# Side-chain replacements in a nanobody against a cupin domain-containing protein

The target was a cupin domain-containing protein from Actinomycetota, possibly a single domain of it. Its binding site spanned strands, loops and helices, and mixed hydrophobic side chains with charged ones.

Target sequence: MKAVFRQDASPVVDDEGVELRLAEIGGGMSAAFVRLPAGADLRPALKGLPDDLCQCPHWGYLLAGRLEMHTAHGRQEYRAGQAVYWAPGHAPVALEDTEYVDFSPTEEFRPVLDHLTGSK

Starting nanobody (VHH) sequence: QVQLVETGGGLVQPGGSLRLSCTASGFTSDGFSSNWVRQAPGKGLEWLSSIFADGDRTLYADSVKGRFTISRDNAKNTLYLQMNSLQPDDTAVYFCAKTQIGPGFKIETYWGQGTQVTVSS

Modelled complex:
């Protein structure tokens, strides 16, 4: 059994109000702590991945704000207080200052993480 | 080279209106969001409004919602901020900024030099 505070998760990005912190949480899963300032659009960051989208499924909870999740078939809004499932093929756009935590399979997230950090 | 130039600031009485313009040049990518940000005397930067790169959404801070309107003219590479019902606490330097969160989590932000807006009797 494992627990991690956001401040103890490894920082992947922390710049201009965009924050991603990541920790393996057990069971083959990683926890991601995400903050996006209002207007943050992650669609350009995902270009080059399959279909220019994140193909890793996410299960999570919105702690604050509003988020629009873009897919090949449309977009849908999510807001603070919701538990969420984001199927493969998604890209987030922040409609307000937004904070959430999500959980994803470590091995499925690895190619997305490598792409986002410029590794491999 | 990338350049952003704001115009349209000035002195206006309470309840008045101004339209700010921001002309962009030197951008070779269309993936940038466009933003208005202000800095009141002795205060930090306050985000006011954004329009996404594809123009599909506009966003407003609660402090300006209903009074300010962001728009753009792509043919002129110009971003606008229509400011109505101005009050003394809207006095600030107003900046346009363009931001992209690109591949490799490269965050690129470009700022104009700002234009002064003063709301006073």
């Amino acid at each position: 059994m494992k627990a991690v505070f956001r401040q103890d998760a490894s920082p992947v990005v922390d710049d201009e109000g965009v924050e991603l912190r990541l920790a393996e949480i057990g069971g083959g899963m990683s926890a991601a702590f995400v903050r996006l300032p209002a207007g943050a659009d992650l669609r350009p960051a995902l270009k080059g991945l399959p279909d220019d989208l994140c193909q890793c499924p996410h299960w999570g909870y919105l702690l604050a704000g509003r988020l629009e999740m873009h897919t090949a078939h449309g977009r849908q809004e999510y807001r603070a207080g919701q538990a969420v499932y984001w199927a493969p093929g998604h890209a987030p756009v922040a409609l307000e200052d937004t904070e959430y935590v999500d959980f994803s399979p470590t091995e499925e997230f690895r190619p997305v993480l490598d792409h986002l950090t410029g590794s491999k | 080279q990338v350049q952003l130039v704001e115009t349209g600031g000035g002195l206006v009485q309470p309840g008045g209106s101004l339209r700010l313009s921001c002309t962009a040049s030197g951008f070779t990518s269309d993936g940038f969001s466009s933003n208005w940000v202000r800095q009141a005397p002795g205060k930090g930067l306050e985000w006011l409004s954004s329009i996404f790169a594809d123009g599909d959404r506009t966003l407003y801070a609660d402090s300006v919602k209903g009074r300010f309107t962001i728009s753009r003219d792509n043919a002129k590479n110009t971003l606008y901020l229509q400011m109505n019902s101005l009050q003394p606490d809207d006095t600030a330097v107003y900046f346009c900024a363009k931001t992209q969160i690109g591949p490799g989590f490269k965050i690129e932000t470009y700022w104009g030099q700002g234009t002064q807006v003063t709301v006073s009797s």

All structures and binding effects described here were computed, and none was measured. Numbering is sequential along each chain and follows no antibody scheme.

Initially, the binder's CDR2 met the target around Gly39, Arg43, Glu68 and Leu95, while CDR3 reached from Pro44 to Glu16 and Leu116. Each design was built on and compared with the best so far, called the baseline.

## 1. Position 101

Replacing isoleucine 101 with tyrosine merited attention because it impaired predicted binding. In CDR3, Ile101 had rested against target Ala40 and Leu42 and made a backbone hydrogen bond with Ala45. The variant could not be placed reliably, so a poor fit of the larger, more polar ring remained an inference.

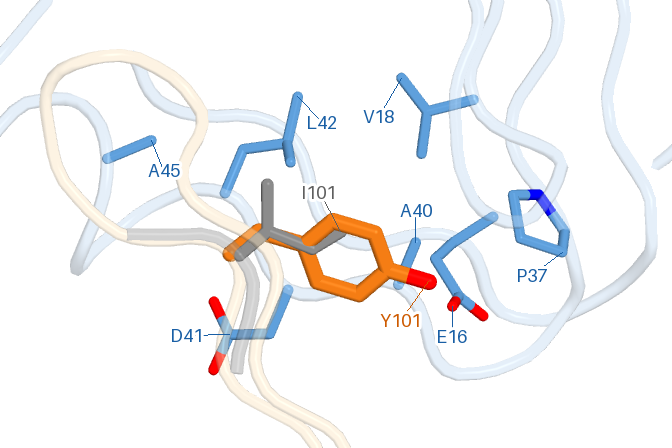
Isoleucine 101 (gray) to tyrosine (orange), with target residues including Ala40, Leu42 and Ala45 in blue. Dashes in these pictures mark polar contacts in a single prediction; the text counts only contacts that most of the models share.

## 2. Positions 100 and 105

With glutamine 100 to leucine and phenylalanine 105 to leucine, both in CDR3, predicted affinity fell far below the baseline. Gln100 had touched target Pro44, while Phe105 had lain among the hydrophobic Val13, Leu20, Leu42 and Leu116. No dependable structure emerged, and the two effects could not be separated.

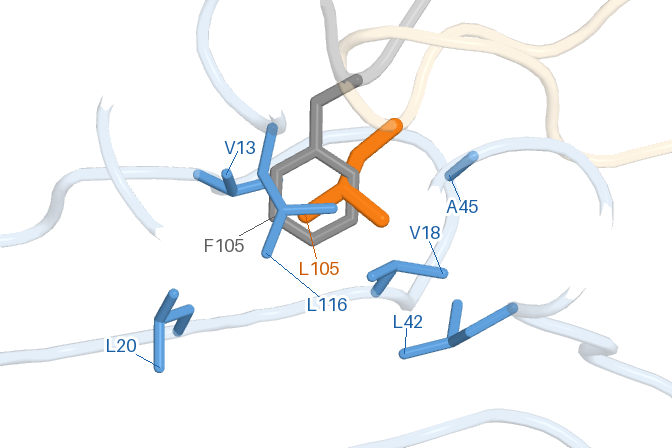
Phenylalanine 105 to leucine, with target Val13, Leu20, Leu42 and Leu116.

## 3. Position 52

Binding was modelled for phenylalanine 52 to leucine, which helped. The smaller CDR2 side chain kept target Gly39 and Val93 but gave up Leu95, while binder Ile101 newly reached target Val18. Less bulk may have let the loops settle better. This design became the baseline.

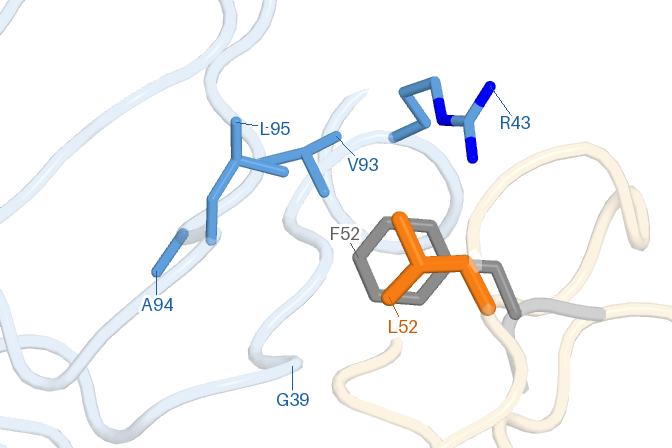
Phenylalanine 52 to leucine, with target Gly39, Val93 and Leu95.

## 4. Positions 57 and 59

For arginine 57 to aspartate with leucine 59 to histidine, the computed verdict was weaker binding. In CDR2, Arg57 had formed salt bridges with target Glu68 and Glu77. Aspartate paired with target Arg75 instead but sat near Glu68, probably repelling it. His59 kept the contact with target Leu95 and hydrogen-bonded to Glu68, while binder Asp56 lost its bridge to Arg75.

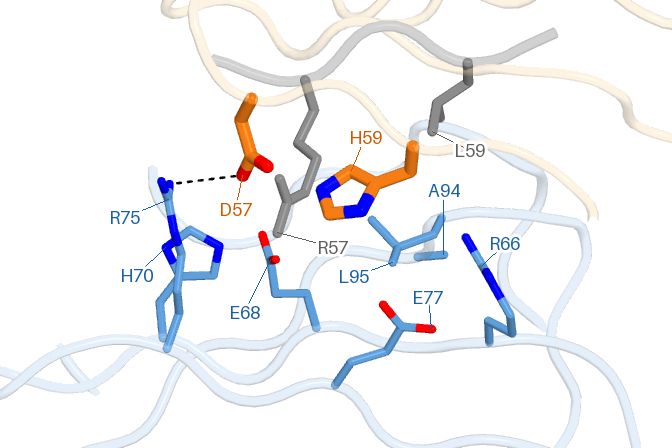
Arginine 57 to aspartate and leucine 59 to histidine, with target Glu68, Arg75, Glu77 and Leu95.

## 5. Positions 31 and 33

Glycine 31 to aspartate with serine 33 to threonine deserved a look because it improved predicted binding. Both CDR1 positions had only grazed the target. Asp31 now met target Pro44 and formed a salt bridge with Lys47, while Thr33 lay against Gly39 and hydrogen-bonded to its backbone. Either could explain the gain, and both were carried forward.

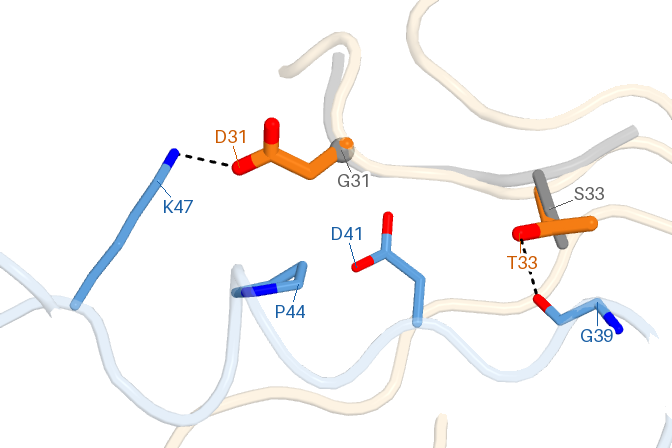
Glycine 31 to aspartate and serine 33 to threonine, with target Gly39, Pro44 and Lys47.

## 6. Positions 56 and 101

After aspartate 56 to glutamine and isoleucine 101 to phenylalanine, expected affinity was greatly diminished. Neutral Gln56 lost the salt bridge to target Arg75. Phe101 kept the isoleucine's contacts and added target Val18, but binder Phe105 shifted off target Val12 and Leu20, and the Asp31 bridge to target Lys47 broke. The ring may have displaced its neighbours, although neither replacement was isolated.

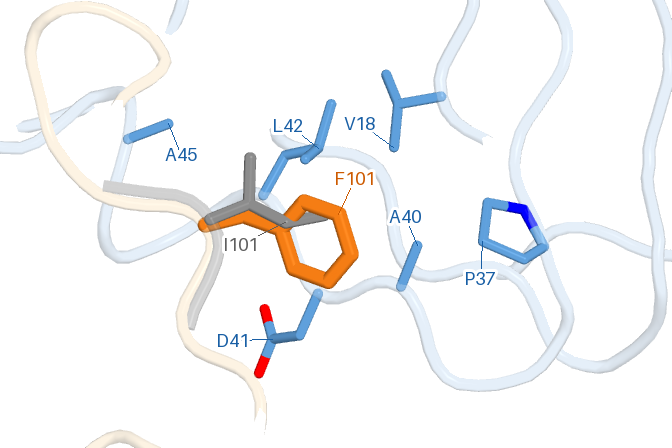
Isoleucine 101 to phenylalanine, with target Val18, Ala40, Leu42 and Ala45.

## 7. Positions 57 and 109

Binding was computed for arginine 57 to glutamine with threonine 109 to leucine, and the pair hurt it. Gln57 lost the bridges to target Glu68 and Glu77 and scarcely reached the surface. In CDR3, Leu109 touched target Glu16 but lacked threonine's hydrogen bond. Either polar loss may have mattered.

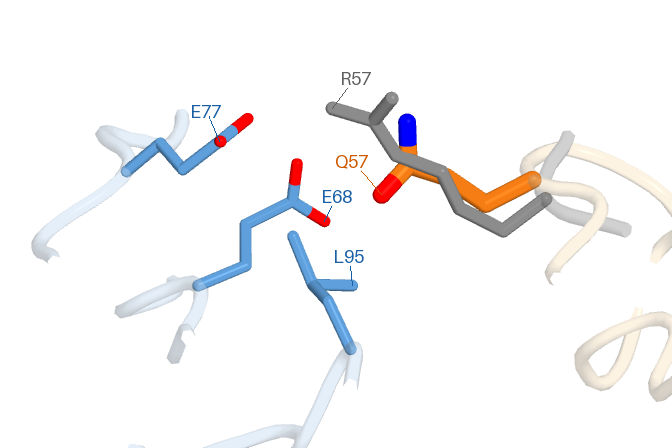
Arginine 57 to glutamine, with target Glu68, Glu77 and Leu95.

## 8. Positions 33 and 105

The verdict on threonine 33 to isoleucine with phenylalanine 105 to leucine was much weaker predicted binding. Ile33 spread over target Gly39, Ala40 and Asp41 but, lacking a hydroxyl, lost the hydrogen bond. Leu105 retained target Val13 and Leu116 while releasing Val12, Leu20 and Leu42. Both losses plausibly contributed.

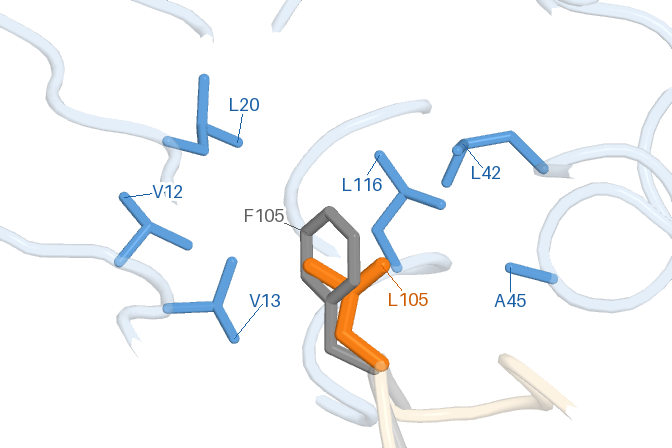
Phenylalanine 105 to leucine, with target Val12, Val13, Leu20, Leu42 and Leu116.

## 9. Positions 57 and 109

Arginine 57 to methionine with threonine 109 to asparagine was of interest because it impaired modelled binding. Met57 lay against target Glu68 and Leu95 but could form no salt bridges. Since Asn109 preserved a hydrogen bond to target Glu16, the missing positive charge seemed the likelier cause.

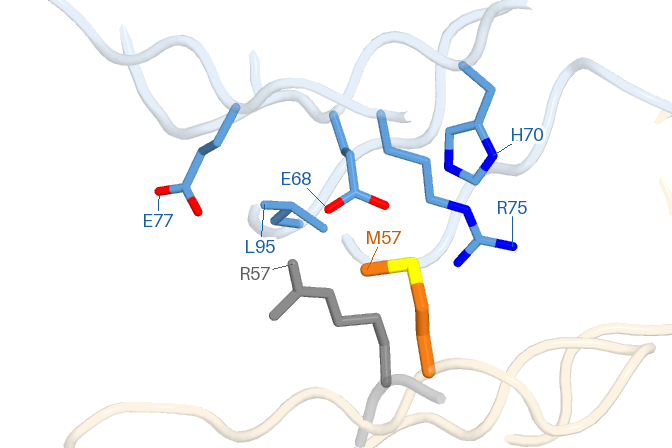
Arginine 57 to methionine, with target Glu68, Glu77 and Leu95.

## 10. Position 54

With aspartate 54 to isoleucine, predicted affinity dropped far below the baseline. This CDR2 position still touched target Arg43, but its salt bridge was gone, as was that between binder Asp56 and target Arg75. As a lone replacement, it suggested that hydrophobic contact could not substitute for charge pairing here.

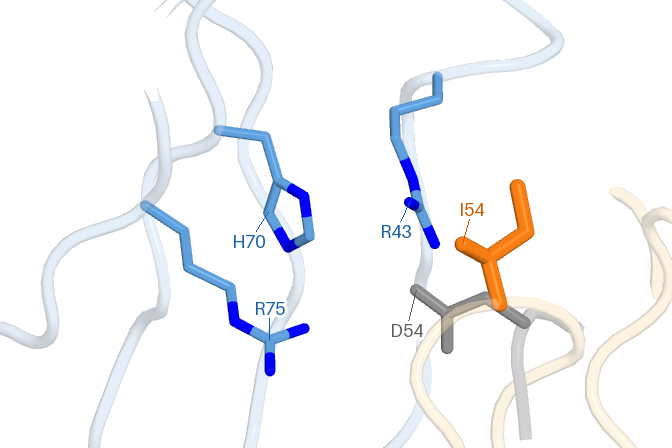
Aspartate 54 to isoleucine, with target Arg43, His70 and Arg75.

## 11. Positions 105 and 109

Binding was modelled for phenylalanine 105 to lysine with threonine 109 to arginine, which neither clearly helped nor hurt. Lys105 surrendered the ring's hydrophobic contacts but kept the backbone bond to target Leu116, hydrogen-bonded to the Val12 backbone and touched Thr117. Arg109 met target Glu16 without the former hydrogen bond. Elsewhere, binder Asp56 gained a bridge to target Arg43, and binder Pro103 reached Ala45 and His115. Gains may have offset losses, and the baseline stayed.

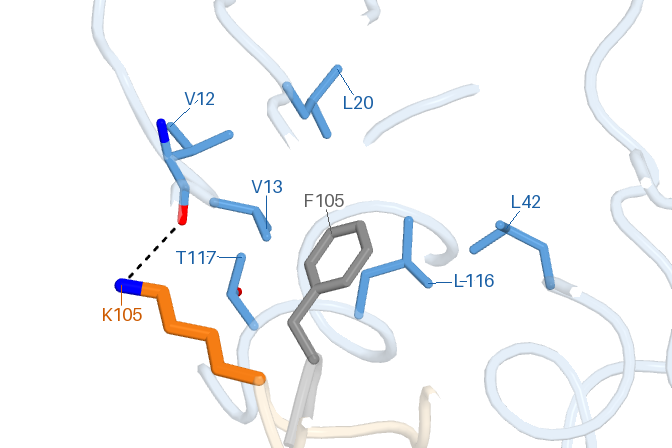
Phenylalanine 105 to lysine, with target Val12, Leu116 and Thr117.

## 12. Positions 59 and 107

For leucine 59 to tyrosine with isoleucine 107 to leucine, the computed verdict was far poorer binding. Leu59 had contacted target Leu95, and Ile107 in CDR3 had covered target Asp15, Glu16 and Val18. Without a trustworthy structure of the variant, contacts could not explain the decline.

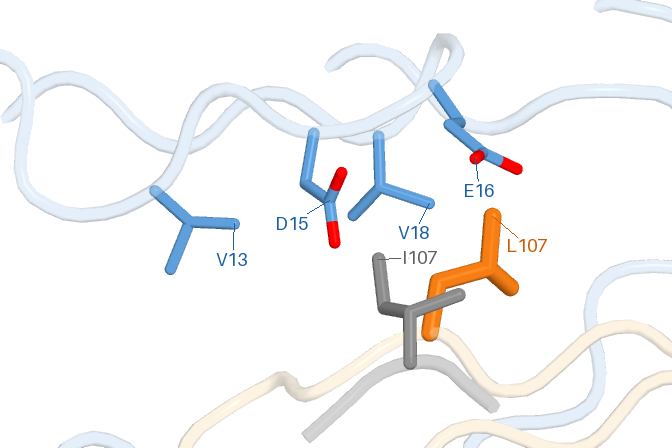
Isoleucine 107 to leucine, with target Asp15, Glu16 and Val18.

## 13. Positions 100 and 104

Glutamine 100 to leucine with glycine 104 to glutamine merited attention because it improved predicted binding. Leu100 stayed on target Pro44, whose nonpolar ring may suit leucine better. Gln104, also in CDR3, exchanged glycine's backbone bond with target Leu116 for contact with Gly118, and binder Phe105 left target Leu42. Both replacements entered the baseline, making Leu105 the likelier liability in design 2.

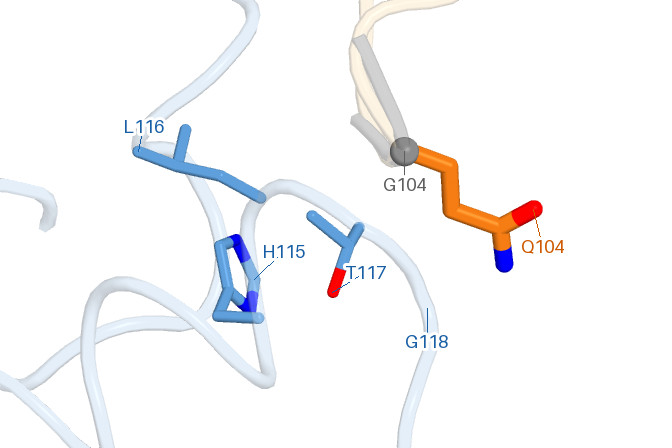
Glycine 104 to glutamine, with target Leu116, Thr117 and Gly118.

## 14. Positions 56 and 109

After aspartate 56 to tryptophan and threonine 109 to arginine, expected affinity remained near the baseline. Trp56 traded the salt bridge with target Arg75 for packing against it and a hydrogen bond to Glu68, perhaps an even exchange. Arg109 again touched target Glu16 without hydrogen bonding. Neither was kept.

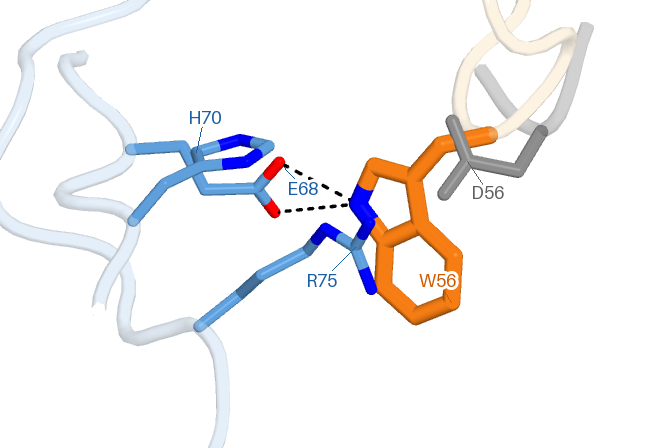
Aspartate 56 to tryptophan, with target Glu68, His70 and Arg75.

## 15. Positions 57 and 102

Binding was computed for arginine 57 to asparagine with glycine 102 to leucine, and the pair hurt it. Asn57 still touched target Leu95 but offered only a hydrogen bond to Glu68 in place of the salt bridges. In CDR3, Leu102, like glycine, hardly met the target, although neighbouring contacts shifted. Lost charge was again a plausible cause.

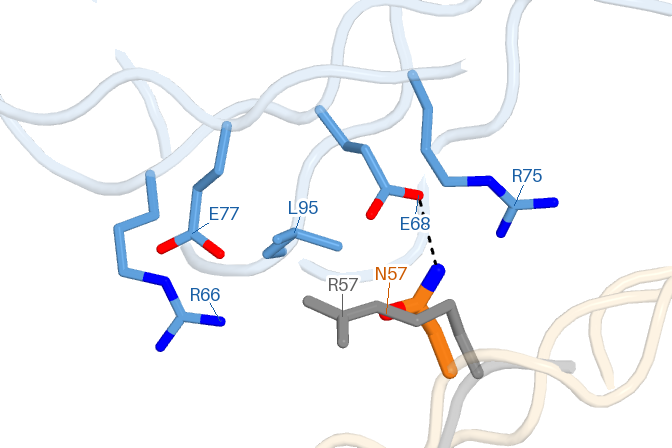
Arginine 57 to asparagine, with target Glu68, Glu77 and Leu95.

## 16. Positions 50 and 100

The verdict on serine 50 to tyrosine with leucine 100 to phenylalanine was roughly steady predicted binding. Where serine had made little contact, Tyr50 in CDR2 covered target Ala38, Gly39 and Leu95 and hydrogen-bonded to the Leu95 backbone. Phe100 remained on target Pro44. However, binder Trp47, Leu59 and Ile101 lost target Ala38, Leu95 and Val18, respectively, possibly cancelling the gain. The baseline was unchanged.

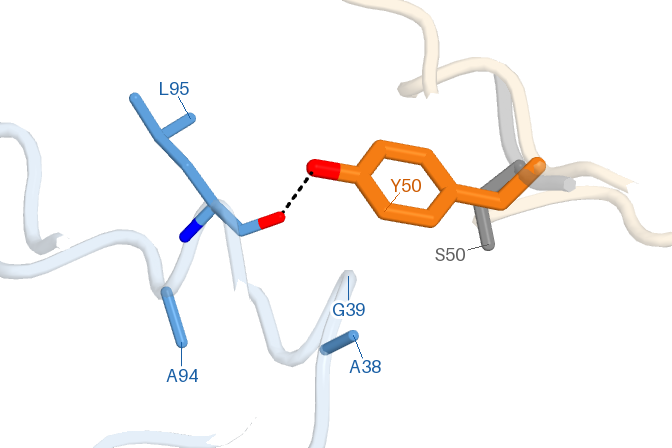
Serine 50 to tyrosine, with target Ala38, Gly39 and Leu95.

## The resulting interface

Design 13 ranked best, with predicted binding far better than the start. It carried Asp31, Thr33, Leu52, Leu100 and Gln104, and its interface was modelled with confidence.

Final sequence: QVQLVETGGGLVQPGGSLRLSCTASGFTSDDFTSNWVRQAPGKGLEWLSSILADGDRTLYADSVKGRFTISRDNAKNTLYLQMNSLQPDDTAVYFCAKTLIGPQFKIETYWGQGTQVTVSS

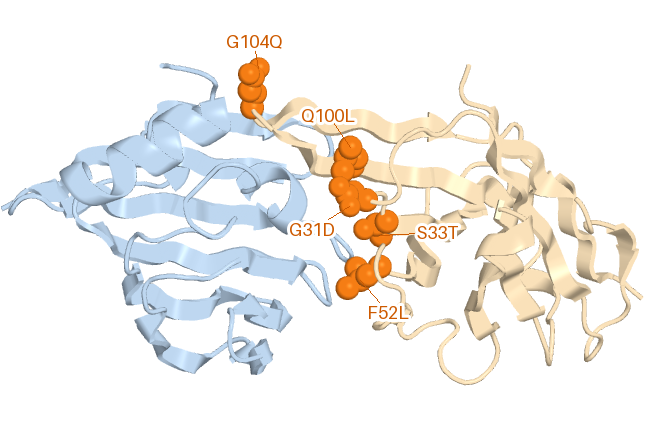
The final complex, with the target pale blue, the binder pale orange and side chains differing from the start as orange spheres.

The predictions favored complementary charges in CDR2: aspartate at 54 against target Arg43, and arginine at 57 against target Glu68 and Glu77. Every design lacking either fared worse, although Arg57 was never replaced alone. Leucine was preferred to phenylalanine at 52. In CDR1, an acid at 31 facing target Lys47 and threonine at 33 bonding to target Gly39 were favored together.

In CDR3, the predictions favored isoleucine at 101 against target Ala40 and Leu42, and the pairing of Leu100 with Gln104. Phe105 covered the target's hydrophobic patch around Leu116, though a design with lysine there held level through different contacts. Binder positions 50, 56 and 109 tolerated some large side chains in paired replacements. The predictions argued against removing the charges at 54 and 57 and against tyrosine at 101. On paired evidence only, they also disfavored phenylalanine at 101, leucine at 105, and tyrosine at 59 combined with leucine at 107.